# Mutations in a minibinder against Sgf29

The target is the C-terminal domain of the SAGA complex subunit Sgf29 from Schizosaccharomyces pombe.

Target sequence: NTVTFTPGMSVAFKLPYTRHNEGGDWIQCIIIKVTGEGAKQRFEVQDPEPDDDGNAGQIYKTTANHLIQIPAKGTPLPPISPKTNVLARYPETTTFYRAEVIRTLPDGSCKLRFEGEEEVGKETVVERHLVLEYNG

Starting binder sequence: SQEEAEERIERLLARLKSLAPNIRSRRKRRRYIRILFQATLYRRQGVPERELRAFIEDALEEIEELQQ

Folding the sequences together gives this model.
Amino acid sequence: NTVTFTPGMSVAFKLPYTRHNEGGDWIQCIIIKVTGEGAKQRFEVQDPEPDDDGNAGQIYKTTANHLIQIPAKGTPLPPISPKTNVLARYPETTTFYRAEVIRTLPDGSCKLRFEGEEEVGKETVVERHLVLEYNG
Amino acid sequence: SQEEAEERIERLLARLKSLAPNIRSRRKRRRYIRILFQATLYRRQGVPERELRAFIEDALEEIEELQQ
């Protein structure tokens, strides 16, 4: 029931406020350092992709409440009920956005609608391990 | 007029969407997708057309500068 965050783990990390970010952007990072104990644990996470200049990705210091574990591909995961609000990785990005699950497909992937999608009713298929349950 | 404002918004959105093939960096693409989603949400929320236009124009300028 409780996630233990350890170095090497893939996580969705909630980016701090930016000019156009309304608190919704969760980017895929890797935990590179854990310090402290219990409620005082702190984490360093790094965007695994190089920046535009080829330099190592930015490292962020954060706490557990800004992290959601991204399961490894192939992890057995329960299906998600239709109409559930989730965070899902948008195609060709490493960013998770809010979406609503429509249904689980035969191969286990989720068909969903992203909240910000311009085309009304557009449905997008996302692999199950890239669909994260989110409480708000 | 209201029709002219809507047409201007549609043209700006079309311009913004046309930039997708030219965005290669993962960080720039993340920024681009966030902008598209925010513009869509603003339209759905009824944000005044002048403010929405300014948002999209600023976004186009930012993305075009990033491509240089």
């Amino acid at each position: 029931n409780t996630v233990t965050f350890t170095p090497g783990m893939s996580v969705a990390f909630k980016l701090p406020y930016t000019r156009h970010n309304e608190g919704g952007d969760w980017i895929q990072c890797i935990i590179i350092k854990v310090t402290g104990e219990g409620a005082k644990q702190r984490f360093e996470v790094q965007d695994p992709e190089p920046d535009d200049d080829g330099n190592a990705g930015q490292i962020y210091k954060t706490t557990a409440n800004h992290l959601i574990q991204i399961p490894a591909k192939g992890t057995p995961l329960p299906p998600i009920s239709p109409k559930t609000n989730v965070l899902a990785r948008y195609p060709e990005t490493t960013t998770f956005y809010r979406a609503e699950v429509i249904r689980t497909l035969p191969d286990g992937s989720c068909k969903l609608r992203f909240e910000g999608e311009e085309e009304v009713g557009k449905e997008t298929v996302v692999e199950r391990h890239l669909v994260l349950e989110y409480n708000g | 007029s209201q029709e002219e404002a809507e047409e201007r918004i549609e043209r700006l959105l079309a311009r913004l969407k046309s930039l997708a093939p030219n965005i290669r960096s993962r960080r720039k693409r993340r920024r681009y997708i966030r902008i598209l989603f925010q513009a869509t949400l603003y339209r759905r929320q009824g944000v005044p057309e002048r403010e929405l236009r300014a948002f999209i124009e600023d976004a186009l300028e930012e993305i075009e500068e990033l491509q240089q």

All structures and binding outcomes described here are computed rather than measured.

## Round 1: R43Q

R43Q, in the binder's second helix, is computed to be roughly neutral. Neither version docks reliably, so there are no contacts to interpret. The starting sequence remains the working design.

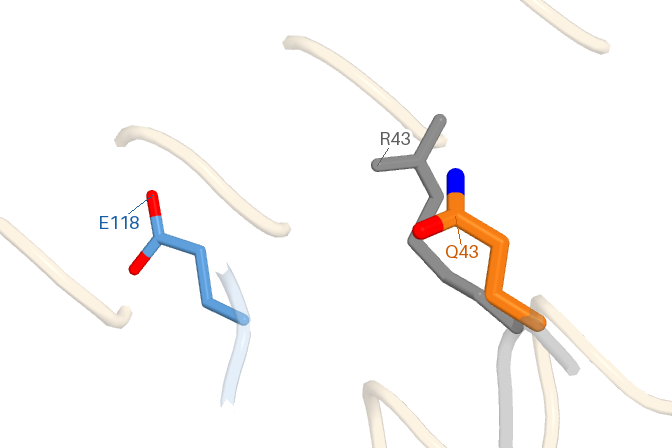
R43Q is shown with target E118, with the old side chain in gray, the new one in orange and the target in blue. Throughout, dashed lines are the polar contacts of just the one model drawn; the text follows the consensus of the predictions, so the two can differ.

## Round 2: R30S

With R30S, also in helix 2, the binder is predicted to bind far more tightly. A well-defined complex emerges in which the serine hydrogen-bonds to target T94, including its backbone, and to T95, while its own backbone bonds to target Y97. A small hydroxyl side chain probably fits against these threonines where arginine is too long. This becomes the working design.

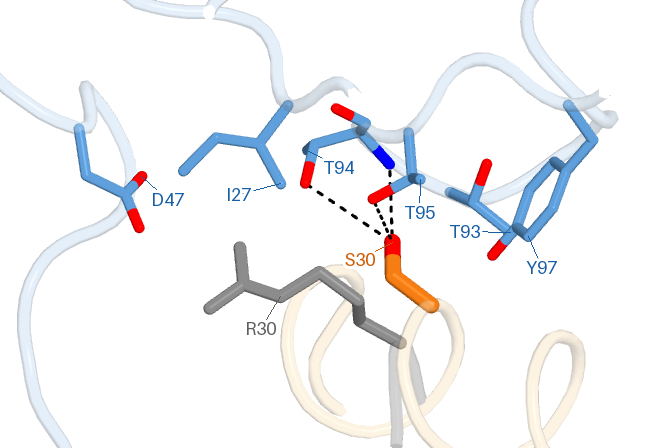
R30S is shown with target I27, D47, T93, T94, T95 and Y97.

## Round 3: R27H and R34H

The helix 2 pair R27H and R34H underperforms the working design in silico. Binder R27 forms a salt bridge with target D47, and binder R34 another with target D25. The histidines offer hydrogen bonds in their place, and position 27 loses its bond to the backbone of target E49. Mostly uncharged histidine may complement this acidic surface less well, though neither mutation is tested alone. Both are dropped.

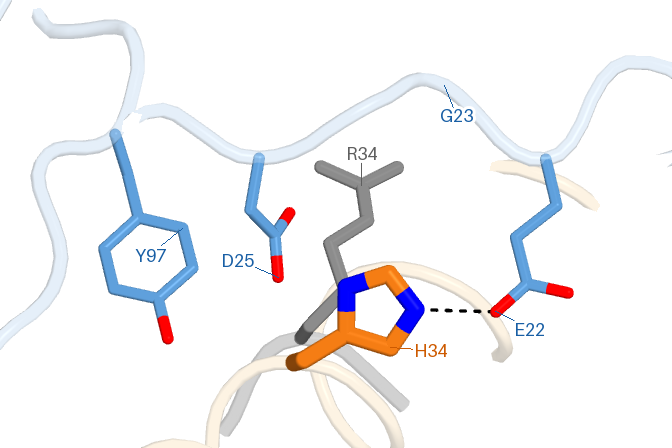
R34H appears with target E22, G23, D25 and Y97.

## Round 4: P21E, S30R and L41M

Combining P21E, S30R and L41M is computed to be strongly unfavorable. The binder no longer settles into a dependable position. In the working design, P21 in helix 1 has no consistent contact, while L41 in helix 2 rests against target E115 and G116. Reversing round 2 is the likeliest cause, and none of the mutations is kept.

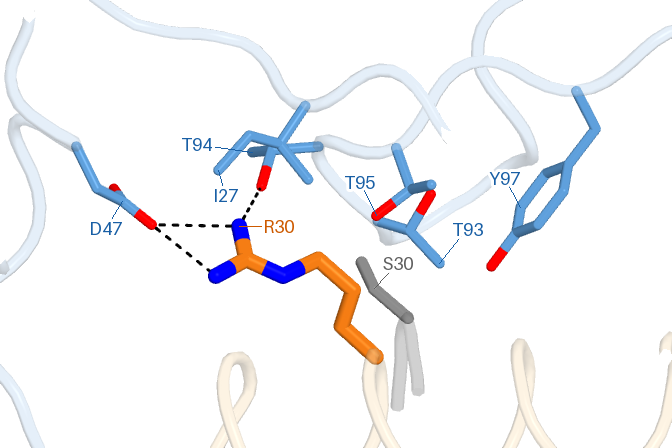
S30R is drawn with target I27, D47, T93, T94, T95 and Y97.

## Round 5: F37Q

The F37Q variant is predicted to bind much more weakly. From helix 2, the phenylalanine nestles against target Y90, Y97, F114, G116 and E117, whereas glutamine retains only Y97 and G116. A flexible polar amide seems a poor substitute for a ring in this aromatic cluster, even with new salt bridges elsewhere. The binder keeps F37.

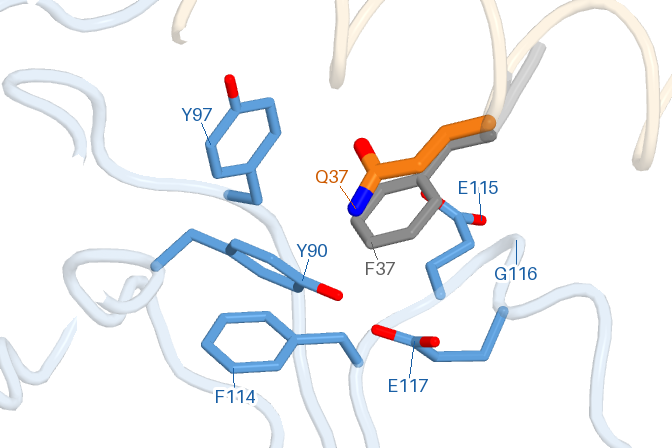
F37Q is shown with target Y90, Y97 and F114 through E117.

## Round 6: R31H, T40R and D58Y

Together, R31H, T40R and D58Y underperform by a wide margin in silico. In helix 2, position 31 has little contact before or after, and R40 keeps the bond to the backbone of target G116 while adding a salt bridge to target E118. In helix 3, D58 gives up a salt bridge with target R19 and a hydrogen bond to target H20, against which the tyrosine merely rests. That lost polar pairing may outweigh the gain, but the effects cannot be separated. The working design stands.

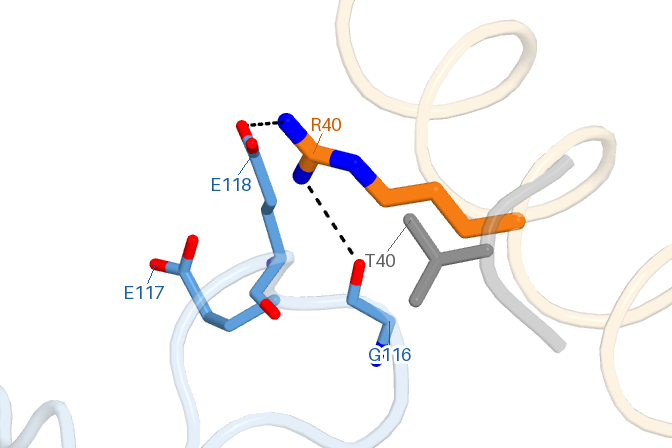
T40R appears with target G116, E117 and E118.

## Round 7: I33L and Q38R

I33L with Q38R, both in helix 2, is computed to be highly unfavorable. Binder I33 lies against target Y90 and Y97, and leucine exchanges the Y97 contact for T93. Binder Q38 only grazes target E22, while arginine bonds to the backbone of target N21 through G23 and pairs with D25. Meanwhile, binder S30 loses its bond to target T95, and binder R29 its packing against target E92 and T93. The added contacts may therefore come at the expense of the central fit. Neither mutation is retained.

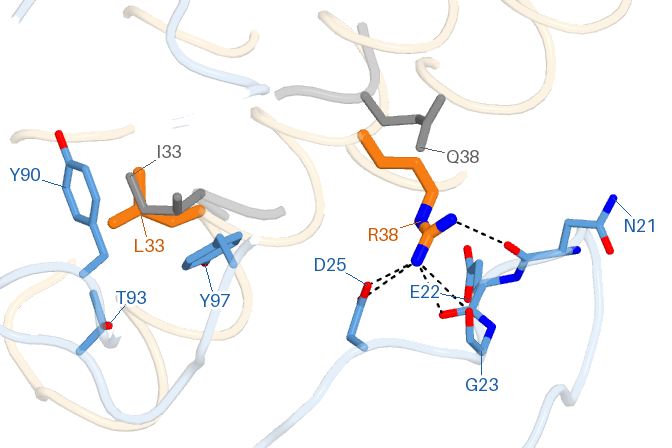
Q38R and I33L are shown with target N21, E22, G23, D25, Y90, T93 and Y97.

## Round 8: S30R and L41M

A binder carrying S30R and L41M is predicted to bind far more weakly. Reliable docking disappears as in round 4, so that collapse does not require P21E. Loss of the serine's hydrogen bonds is again the probable cause, and the pair is discarded.

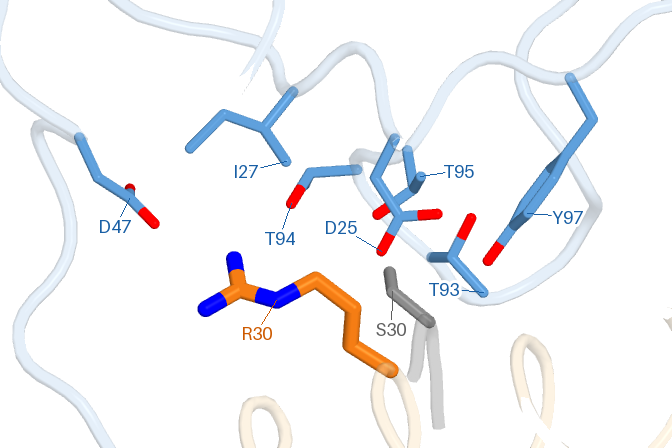
S30R appears with target D25, I27, D47, T93, T94, T95 and Y97.

## Round 9: S30L

On its own, S30L underperforms severely in silico. Leucine has no hydroxyl to offer target T94 and T95, and no trustworthy complex emerges. Since both a charged and a nonpolar replacement fare poorly, the position appears to need small size, hydrogen bonding or both. The binder keeps S30.

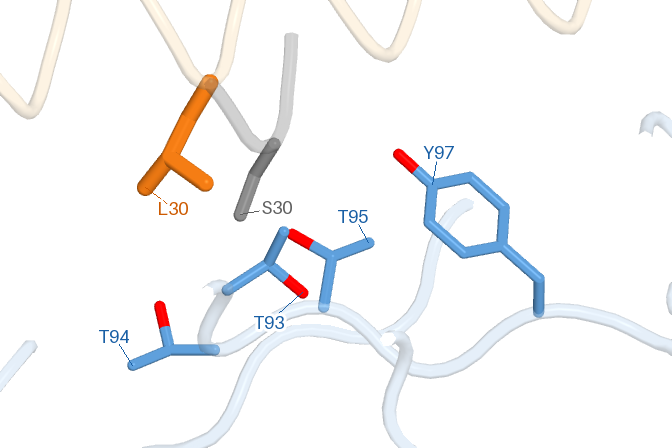
S30L is drawn with target T93, T94, T95 and Y97.

## Round 10: R34S and L41I

R34S with L41I is computed to be favorable. Binder S34 replaces the salt bridge to target D25 with a hydrogen bond and adds side-chain and backbone bonds to target Y97. Binder I41 touches target E115 and G116 as leucine does, and binder R44 gains a bond to the backbone of target E115. The shorter residue at 34 may seat the helix better against the tyrosine, although isoleucine could also contribute. Both mutations enter the working design.

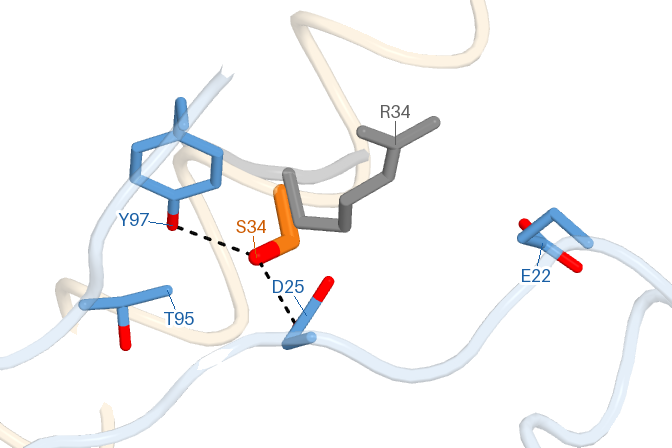
R34S is shown with target E22, D25, T95 and Y97.

## Round 11: R29L, S30R and I33V

With R29L, S30R and I33V, the binder is predicted to bind much more weakly than the new working design. This time R30 is placed against the target, forming a salt bridge with D47, but the hydrogen bonds to target T94 and T95 are gone. Binder L29 only brushes target E92 and T93, and V33 loses contact with target T93. The result suggests that a salt bridge cannot replace the serine's close fit, though all three mutations may matter. None is carried forward.

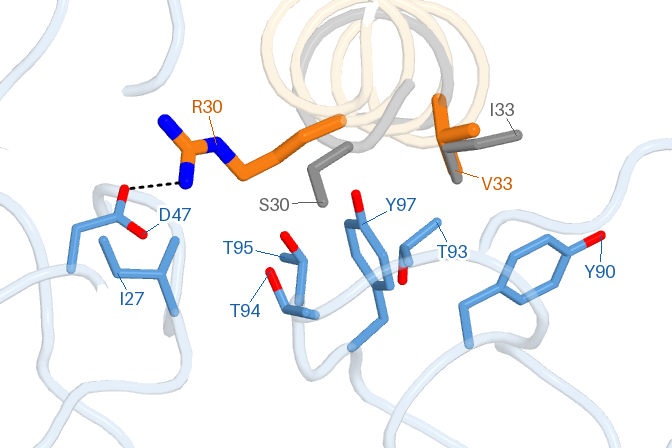
S30R and I33V appear with target I27, D47, Y90, T93, T94, T95 and Y97.

## Round 12: S34L, I41Y and Q68R

The combination of S34L, I41Y and Q68R is computed to be very unfavorable. Binder L34 still touches target Y97 but cannot form the side-chain hydrogen bonds to it or to target D25. Binder Y41 loses contact with target G116, and terminal position 68 has no stable partner either way. Added bulk at 34 and 41 may displace the helix, since binder S30 and T40 also lose hydrogen bonds. The working design is unchanged.

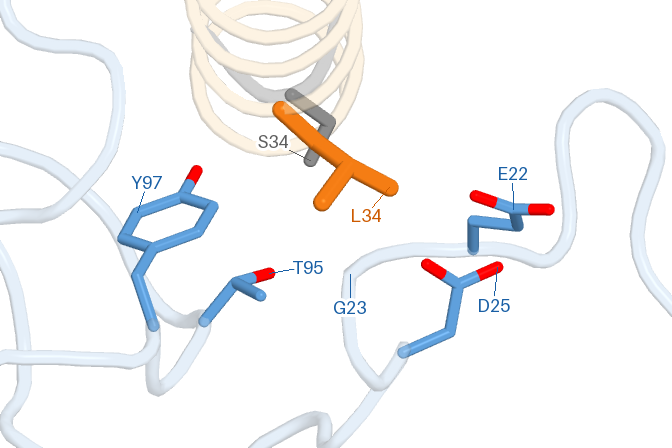
S34L is drawn with target E22, G23, D25, T95 and Y97.

## Round 13: R26K, L36T and F37S

In silico, the helix 2 set R26K, L36T and F37S underperforms. Binder K26 lacks the arginine's salt bridge to target E49, and position 36 remains marginal. Binder S37 touches only target G116, abandoning the aromatic cluster. Given round 5, the missing ring is a plausible cause, though it is not isolated here. All three are set aside.

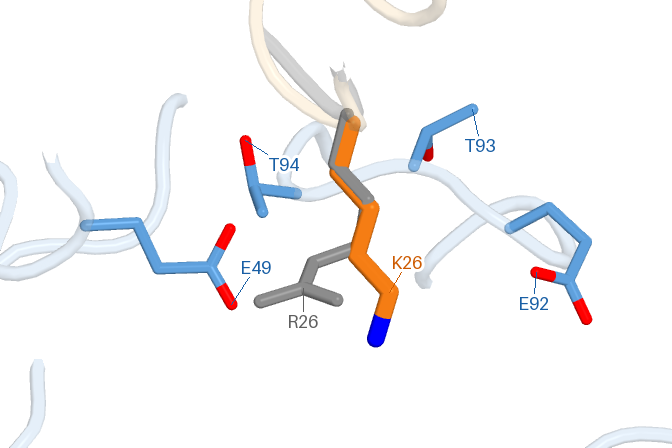
R26K is shown with target E49, E92, T93 and T94.

## Round 14: F37K

The single mutant F37K is predicted to bind more weakly. Lysine lies along target Y90, Y97 and G116, bonds to the backbone of E115 and forms a salt bridge with E117, but loses F114. Its hydrocarbon stem may partly imitate the ring, yet the new polar contacts apparently do not make up the difference. F37 stays in the working design.

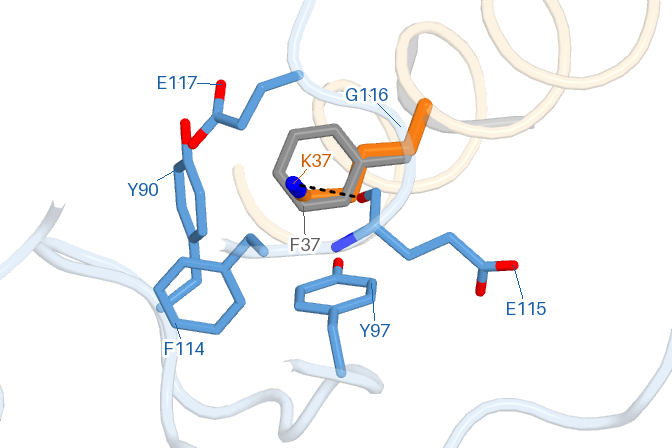
F37K appears with target Y90, Y97 and F114 through E117.

## Round 15: R26P, R29L and A59G

The variant with R26P, R29L and A59G outperforms the working design in silico. Binder P26 rests on target T93, giving up the salt bridge to target E49. Binder L29 keeps the packing against target E92 and T93 without the arginine's bond to the E92 backbone. Position 59, in helix 3, has no lasting target contact, and binder T40 trades its bond to target G116 for packing against E118. These contacts do not readily explain the gain, although proline may suit the start of helix 2. All three mutations are kept.

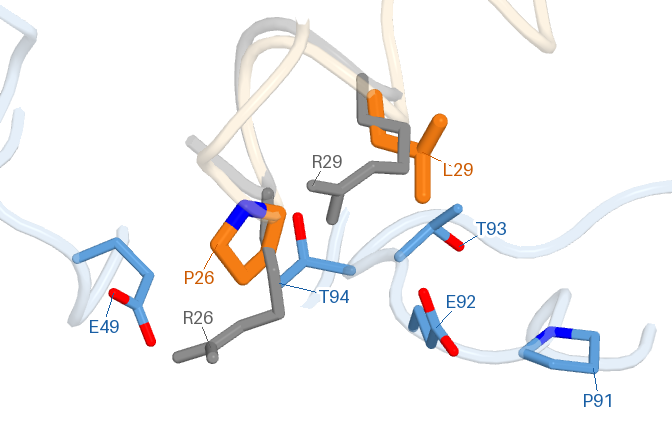
R26P and R29L are shown with target E49, P91, E92, T93 and T94.

## The design with R26P, R29L, R30S, R34S, L41I and A59G

The best design overall combines rounds 2, 10 and 15 and is predicted to bind far more tightly than the starting binder.

Final sequence: SQEEAEERIERLLARLKSLAPNIRSPRKLSRYISILFQATIYRRQGVPERELRAFIEDGLEEIEELQQ

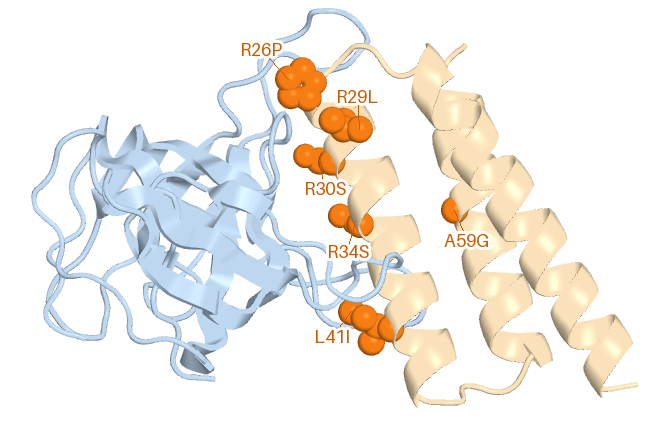
The final complex is shown with the target in pale blue, the binder in pale orange and the mutated side chains as orange spheres.

The predictions favor a helix that presents small hydroxyl residues and an aromatic ring around target Y97. The firmest evidence supports binder S30, bonded to target T94 and T95, and binder F37, set against target Y90, Y97 and F114. Binder S34, which links target D25 and Y97, is supported only in combination, as are the nonpolar P26, L29 and I41.

Around this center, the favored design keeps I33 against the target's tyrosines and places K17, R27 and R31 opposite target E118, D47 and D25, respectively. Binder R44 bonds to the backbone of target E115 and E117, while binder F55 and D58 engage target H20. The predictions argue against large side chains at binder position 30, polar replacements at 37 and, more tentatively, added bulk at 34 and 41. They give no support to adding salt bridges at the cost of the central hydrogen bonds or aromatic packing.